Mutating a nanobody against N(6)-L-threonylcarbamoyladenine synthase

The target is N(6)-L-threonylcarbamoyladenine synthase from Pseudomonadota: MKILAFDTCFDGCSVCVAELRDNSVVALSSRMERFETGHAERLIPMIGETMEEARVAFGDLDRIAVTVGPGTFTGTRIGIAAARSLALATSAPTVGVSSLAVMAEVAGRTIDAEMLAVVTDARRGEVYAQLFSGRGGRNAYSEPLLLPIDDAARLGGRGAIVFVGSGAAAVAEAAVRHGRAARAALPDLLPDAVALASIAAGLEASDAPLAPFYLRPPDAKPQDKAIARV

The starting nanobody, numbered sequentially along its chain, is: QVQLVEYGGGSVQAGGYLRLSCVASGSTSGINAMGWYRQAPGKERELVASITTGGLTDYADSVKGRFTISRDNAKNTVYLQMNSLKPEDTAVYYCAAANYVTGRREYWGQGTQVTVSS

Predicted structure:
Amino acid sequence: MKILAFDTCFDGCSVCVAELRDNSVVALSSRMERFETGHAERLIPMIGETMEEARVAFGDLDRIAVTVGPGTFTGTRIGIAAARSLALATSAPTVGVSSLAVMAEVAGRTIDAEMLAVVTDARRGEVYAQLFSGRGGRNAYSEPLLLPIDDAARLGGRGAIVFVGSGAAAVAEAAVRHGRAARAALPDLLPDAVALASIAAGLEASDAPLAPFYLRPPDAKPQDKAIARV
Amino acid sequence: QVQLVEYGGGSVQAGGYLRLSCVASGSTSGINAMGWYRQAPGKERELVASITTGGLTDYADSVKGRFTISRDNAKNTVYLQMNSLKPEDTAVYYCAAANYVTGRREYWGQGTQVTVSS
Repeated sequence: MKILAFDTCFDGCSVCVAELRDNSVVALSSRMERFETGHAERLIPMIGETMEEARVAFGDLDRIAVTVGPGTFTGTRIGIAAARSLALATSAPTVGVSSLAVMAEVAGRTIDAEMLAVVTDARRGEVYAQLFSGRGGRNAYSEPLLLPIDDAARLGGRGAIVFVGSGAAAVAEAAVRHGRAARAALPDLLPDAVALASIAAGLEASDAPLAPFYLRPPDAKPQDKAIARV
Repeated sequence: QVQLVEYGGGSVQAGGYLRLSCVASGSTSGINAMGWYRQAPGKERELVASITTGGLTDYADSVKGRFTISRDNAKNTVYLQMNSLKPEDTAVYYCAAANYVTGRREYWGQGTQVTVSS
């Protein structure tokens, strides 16, 4: 199985062409570039470069994986639009994945914690947040959320936690002020298309349309109650 | 595809108890949380209780202390123990499951009737 995976949700773009071999995902080629703007102009050339380096034709793709947010409105839409267009051209099915779950998968390579939250700066004193068991991005304990820093600091109750991502320092500081055993790590963490390919290989490809996680600025937020929502 | 089947509904007197179960089958490896919603006639569907694979729970205020949700992860089964039942607990109870990784996908059971007589 050959997988094309890519992310445009935050301050960069990542692309991977991977192959599932004997129940392991092997990256044939990957690229990651950091930038704040220009995702629309950069993504398609990066995909072409990565496919060429992997020596994989678009017609050979079995699956297209994309992050569906949270992230910037424009960046998230660019990735989803590219995935939809490539799916039509190749007839390959798509898999949409939380950007925060991909970041938790990356973090799981170096962080050994029982509880981990991915928290990325969403400006205005808020973060995008998702809670995990700390064993990678597939073991999510919450949906992606948009929370004030103090509410994110309470995710998962009072037990020890590691916060990762661009919002991690601020959230960890608030958690420690509240008496919680907490630390921050990986302040430059972004979604990585190799991790995305690994998650997507283990998921069922769906006929359902790609649905973005558009986490808007707050209406009535689920605070202490929302950790375990179905 | 995930399929959810509810068991254990029925009729009881006020102050009685029931235990609901919900079995998930199909592509269940992506389920992160399961729970129960209920819908009384003329009312909107509301969350009753939910539980993650890690054991984190959430309860509606109206059922705290009376209802207990639990999960058998090996069997992809969730249970709702309903004690001290009241007539206002009368509703169709729906099992739900979510995959938090692929987006908020709510899978729903067919529902089971719970009726509590005065």

All structures and binding effects described here are computed predictions, not measurements.

The first mutant changes the nanobody's Leu56 to Gly in CDR2 and Tyr100 to Trp in CDR3. Leu56 rests on the target's Tyr141, while Tyr100 lies along target residues Ala140 to Glu143 and hydrogen-bonds to Gln130 and Arg229. The mutant ranks lower than the starting design. With no reliable pose to inspect, the contacts cannot say why.

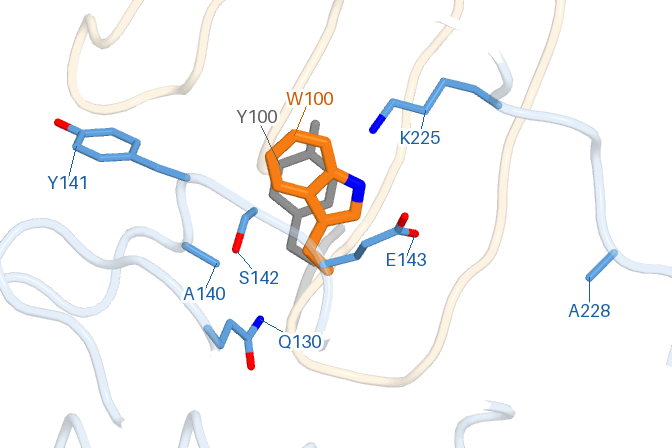
Tyr100 to Trp near the target's Gln130 and Ala140 to Glu143, with the old side chain gray, the new one orange and target residues blue. Only one of the repeated predictions is pictured each time, with dashes for its possible hydrogen bonds; the text goes by what most predictions agree on, which may be fewer bonds.

Tyr100 to Trp is then paired with Thr102 to Gln, at a CDR3 position touching the target's Leu203. This mutant ranks higher and becomes the best design so far. Trp100 keeps the Gln130 bond and the Ala140 to Glu143 contacts, trading Arg229 for Val230. Gln102 stays against Leu203 and adds a hydrogen bond to the target's Glu204 backbone. The broader ring and the longer polar side chain may both help.

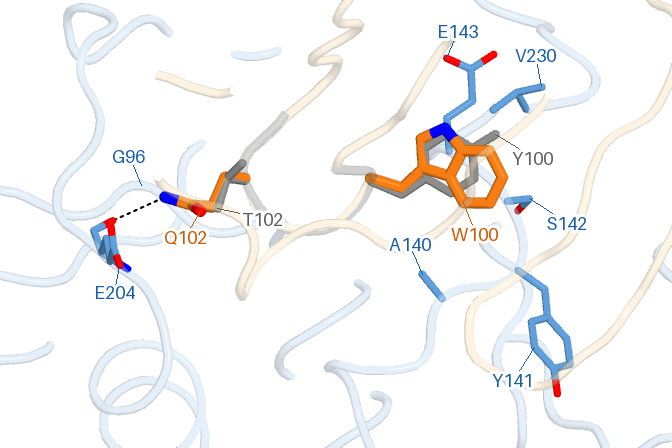
Tyr100 to Trp and Thr102 to Gln, with target residues Ala140 to Glu143, Glu204 and Val230.

Next come Ser50 to Leu in CDR2 and Arg104 to Leu in CDR3. Ser50 touches the target's Val230, and Arg104 lies against its Phe213 and forms a salt bridge with its Glu143. Binding is predicted to be weaker. In a shifted pose, Leu50 meets the target's Ile227 instead, and Trp100 loses Val230. Leu104 still touches Glu143 but has no charge to pair with it, a likely part of the cost.

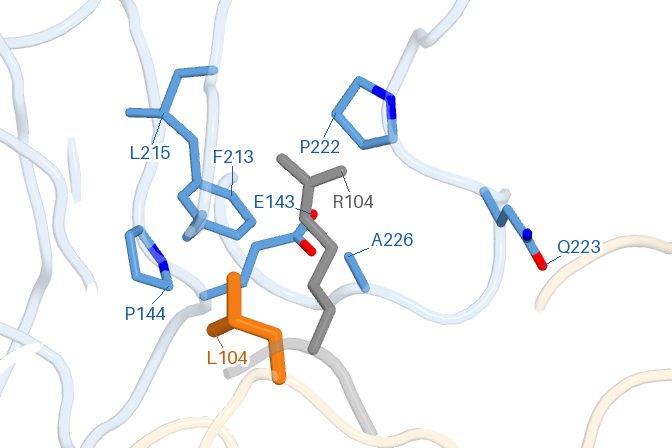
Arg104 to Leu beside the target's Glu143, Pro144 and Phe213.

Another mutant takes Trp100 to Met and Gln102 to Val, replacing the ring on the target's Ala140 to Glu143 and the amide bonded to its Glu204. It ranks far lower, and its placement is uncertain. Methionine lacks a flat aromatic face and valine's side chain cannot hydrogen-bond, so either could be responsible.

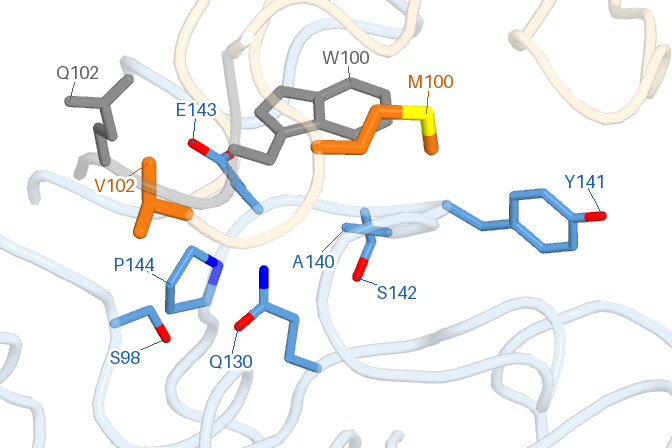
Trp100 to Met and Gln102 to Val, laid onto the earlier design's pose near the target's Ser98, Gln130 and Tyr141.

Asn32 to Gly in CDR1 goes with Arg105 to Glu in CDR3. Asn32 hydrogen-bonds to the backbone of the target's Arg138, and Arg105 to its Ser206. The pair is predicted to bind much more weakly. No dependable pose emerges, but glycine has no side chain for the first bond, and Glu105 may bring a negative charge near the target's acidic Glu204 and Asp207.

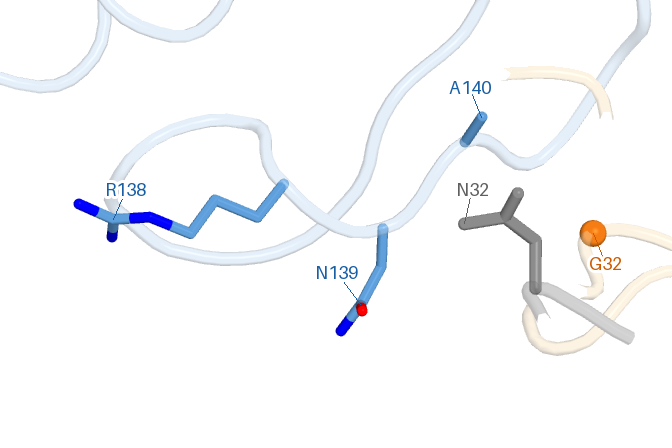
Asn32 to Gly beside the target's Arg138, Asn139 and Ala140.

Leu56 to Pro and Gln102 to Ala alter the residues that meet the target's Tyr141 and its Leu203 and Glu204, respectively. This combination ranks lower. The pose moves, Pro56 has no lasting contact, and Ser50 and Trp100 leave the target's Val230. Ala102 still touches Leu203, while Arg105 takes over bonding to the Glu204 backbone, apparently without making up for the losses.

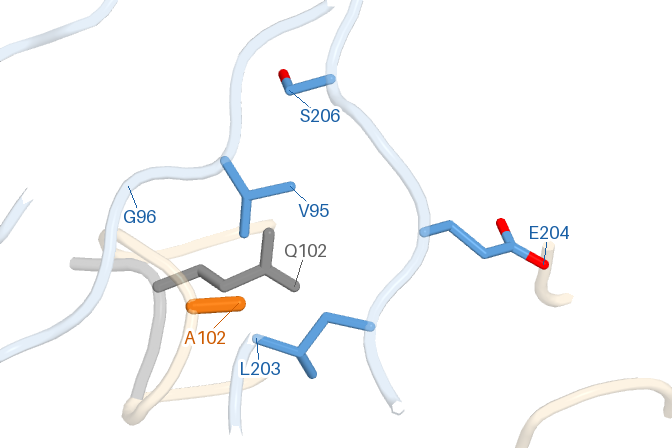
Gln102 to Ala near the target's Gly96, Leu203 and Glu204.

Two CDR3 mutations follow, Ala98 to Asp and Arg105 to Tyr. The nanobody's Ala98 sits against the target's Val230, and Arg105 bonds to its Ser206. Predicted binding is far weaker, and the model cannot place the nanobody with confidence. A carboxylate pressed against a nonpolar valine is a plausible cause, though the loss of the arginine may also count.

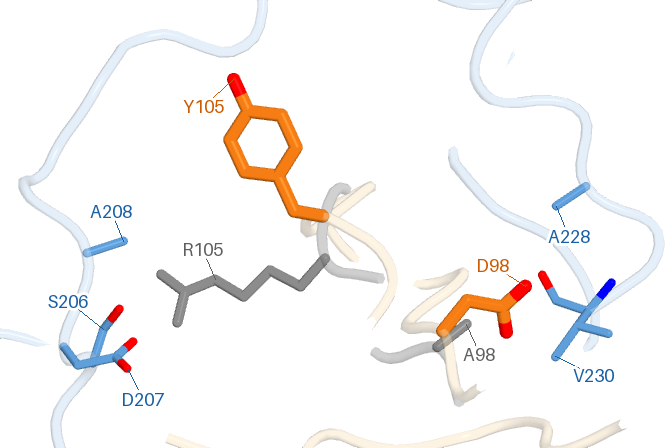
Ala98 to Asp and Arg105 to Tyr, laid onto the earlier design's pose near the target's Ser206, Asp207 and Val230.

Gly35 to Ser in CDR1 and Ser50 to Leu enlarge two residues by the target's Val230, which Gly35 grazes and Ser50 touches. The result ranks lower. Neither new residue holds a contact, Trp100 loses Val230, and the nanobody's Asp58 loses a salt bridge to the target's Arg229. The added bulk may dislodge the target's tail in this pose.

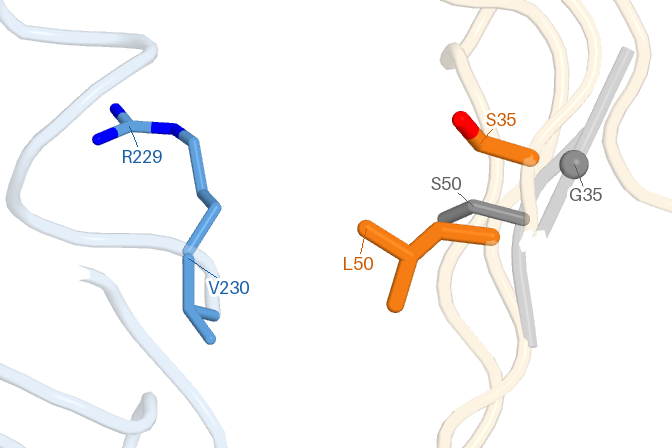
Gly35 to Ser and Ser50 to Leu beside the target's Arg229 and Val230.

Arg104 to Asn and Arg105 to Lys replace the arginines that engage the target's Glu143, Phe213 and Ser206. This mutant is predicted to bind more weakly. Asn104 keeps only Phe213, Lys105 finds no regular partner, and several contacts with the target's tail disappear. Asn32 and Thr53 pick up the target's Ala140 and Asn139, but both mutants lacking the Glu143 salt bridge have ranked lower, which suggests it matters.

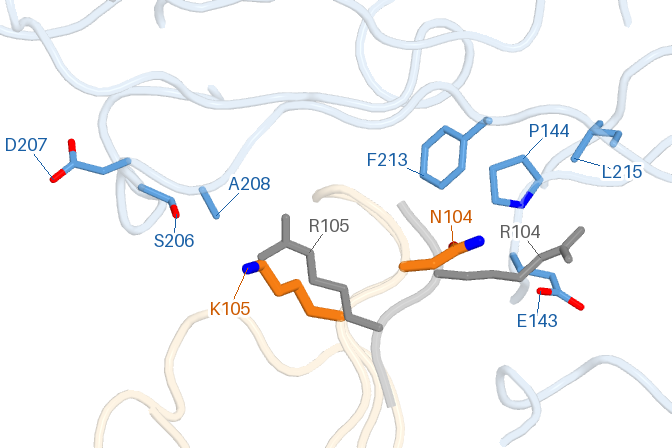
Arg104 to Asn and Arg105 to Lys, with the target's Glu143, Ser206 and Phe213.

In CDR2, Ser50 to Arg and Thr52 to Leu change residues resting on the target's Val230 and Tyr141, respectively. The mutant ranks higher, and both mutations are carried forward. Leu52 lies on Tyr141, where a larger nonpolar side chain may suit the ring. Arg50 makes no stable contact, so its role is unexplained. As the pose shifts, Ser29 replaces Ser27 in bonding to the target's Glu204, Gln102 bonds to its Gly96 backbone, and the Asp58 salt bridge goes.

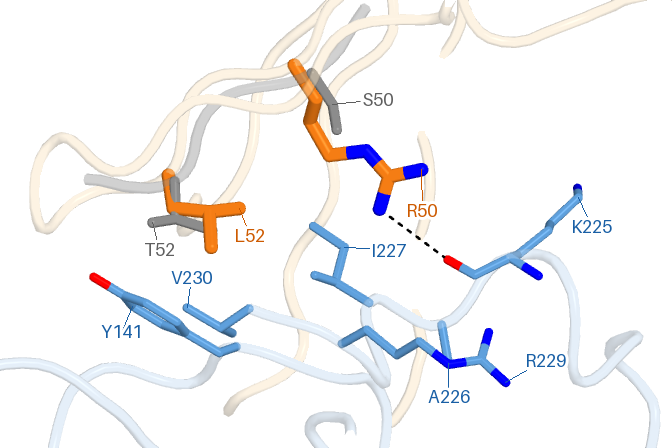
Ser50 to Arg and Thr52 to Leu near the target's Tyr141, Arg229 and Val230.

From that design, Arg50 to Val is combined with Gln102 to Met. Arg50 has no fixed partner, whereas Gln102 touches the target's Leu203 and bonds to its Gly96. The mutant ranks far lower and yields no trustworthy pose. Methionine is about as long as glutamine but cannot donate that hydrogen bond, a possible cause that cannot be separated from the change at 50.

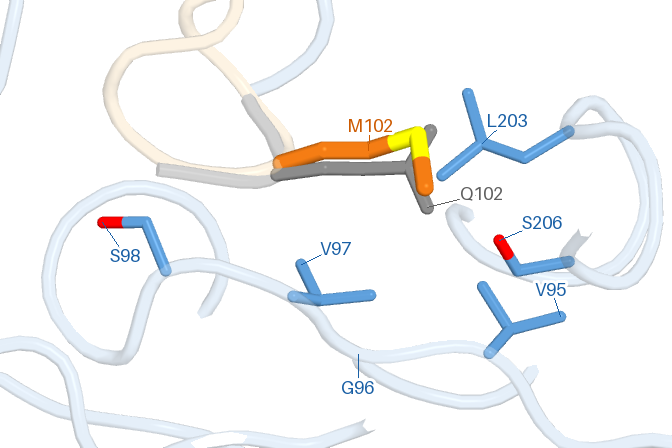
Gln102 to Met among the target's Gly96, Ser98 and Leu203.

Arg50 to Tyr comes with Gly103 to Ile, at a CDR3 position that only brushes the target's Ser98, Pro144 and Phe213. Much weaker binding is predicted, with the pose left unresolved. A branched side chain may crowd this spot or restrict the loop's backbone, though Tyr50 could contribute too.

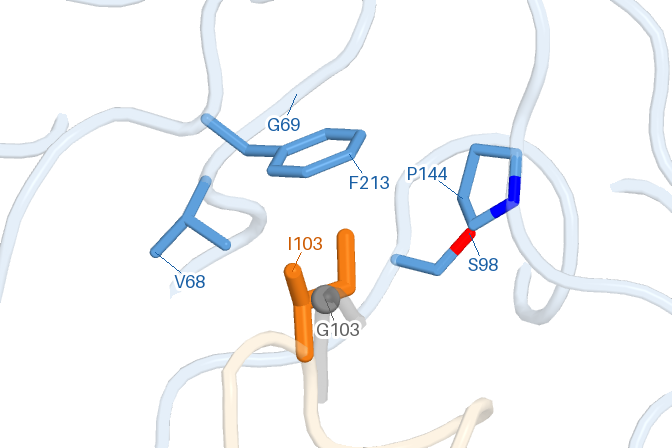
Gly103 to Ile near the target's Ser98, Pro144 and Phe213.

Leu56 to Gly returns, now with Val101 to Ile in CDR3. Leu56 touches the target's Tyr141, and Val101 shares a backbone hydrogen bond with its Ser98. This mutant is predicted to bind more tightly and becomes the best design so far. Ile101 keeps the bond and packs against the target's Ala101, so its extra carbon may fill a small gap. Ser27 regains contact with the target's Glu204, while Ser29 loses one bond to it. Gly56 has no lasting contact, and may be tolerated here because Leu52 covers Tyr141.

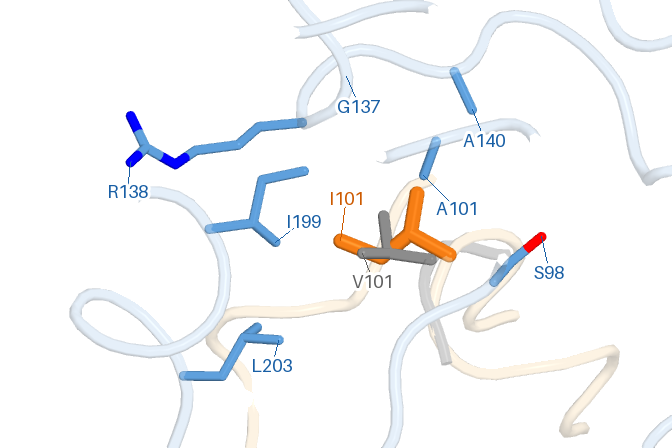
Val101 to Ile among the target's Ser98, Ala101, Arg138 and Leu203.

Ser27 to Asn in CDR1 is paired with Ile101 to Pro. Ser27 leans on the target's Glu204, and Ile101 engages its Ser98 and Ala101. The pair ranks far lower, with no credible pose. Proline has no backbone NH and constrains the chain, so it could disrupt the pairing with Ser98, although Asn27 is not tested alone.

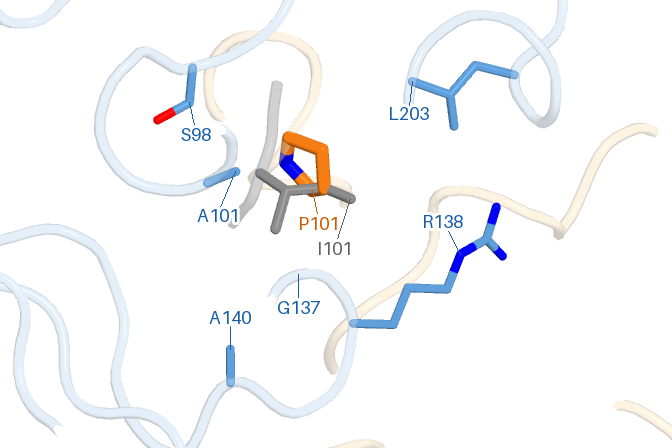
Ile101 to Pro beside the target's Ser98, Ala101 and Arg138.

Trp100 to Tyr and Gly103 to Arg change the ring now spanning the target's Ala140 to Pro144 and the glycine skimming its Ser98, Pro144 and Phe213. This mutant is predicted to bind far more weakly. Its pose is uncertain, but tyrosine fits at 100 in the starting design, so the bulky arginine at 103 is the likelier cause.

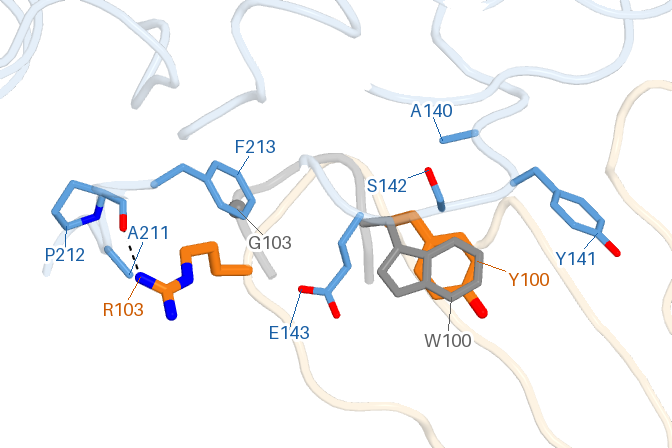
Trp100 to Tyr and Gly103 to Arg, with the target's Ala140 to Glu143 and Phe213.

Gly26 to Ser in CDR1 joins Gly103 to Ile. Gly26 just reaches the target's Glu204, and Gly103 is in light contact with its Ser98, Pro144 and Phe213. The mutant ranks much lower. Ile103 does pack against all three, but the pose shifts and Ser26 holds no contact. Ser27 and Ser29 lose contacts with the target's Leu203 and Glu204, while Gln1 and Gln102 gain bonds to Glu204 and Ile101 meets its Arg138. Filling the space at 103 may push the nanobody out of a better fit.

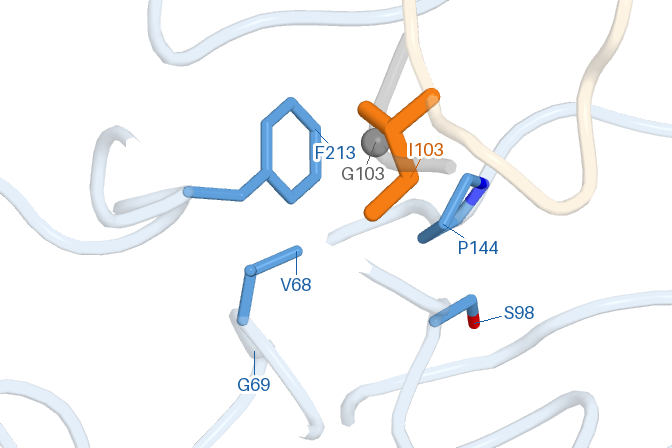
Gly103 to Ile with the target's Gly69, Ser98, Pro144 and Phe213.

The best design overall carries Ser50 to Arg, Thr52 to Leu, Leu56 to Gly, Tyr100 to Trp, Val101 to Ile and Thr102 to Gln. It ranks far higher than the start and has a confidently predicted interface.

Its sequence is: QVQLVEYGGGSVQAGGYLRLSCVASGSTSGINAMGWYRQAPGKERELVARILTGGGTDYADSVKGRFTISRDNAKNTVYLQMNSLKPEDTAVYYCAAANWIQGRREYWGQGTQVTVSS

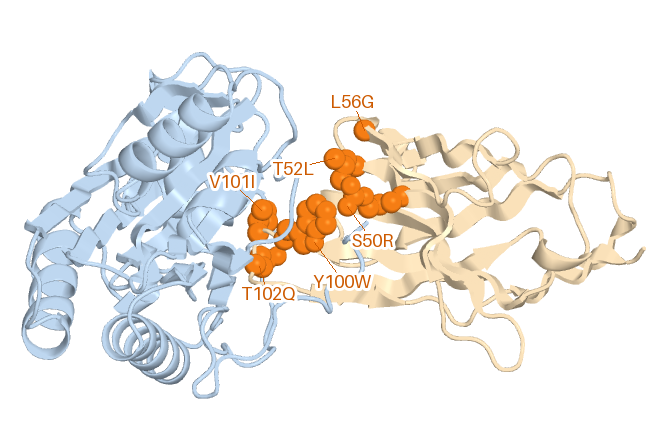
The final complex, with the target pale blue, the nanobody pale orange and the side chains that differ from the start as orange spheres.

The predictions favor an interface carried by CDR3, though every mutation was tried in a pair, so individual credit remains an inference. They favor a large aromatic at 100 along the target's Ala140 to Pro144, and a branched nonpolar residue at 101 that meets the target's Ala101 and keeps the backbone bond to its Ser98. Position 102 suits a long hydrogen-bond donor that reaches the target's Gly96, 103 suits glycine, and 104 suits arginine paired with the target's Glu143.

Around that core, the favored design sets Leu52 on the target's Tyr141, Asn32 by its Arg138 backbone, and Ser27 and Ser29 along its Gly202 to Glu204. Arg50 and Gly56 come along without steady contacts. The predictions argue against bulk at 103, proline at 101, nonpolar residues at 102 and losing the positive charge at 104, and more tentatively against acidic residues at 98 or 105.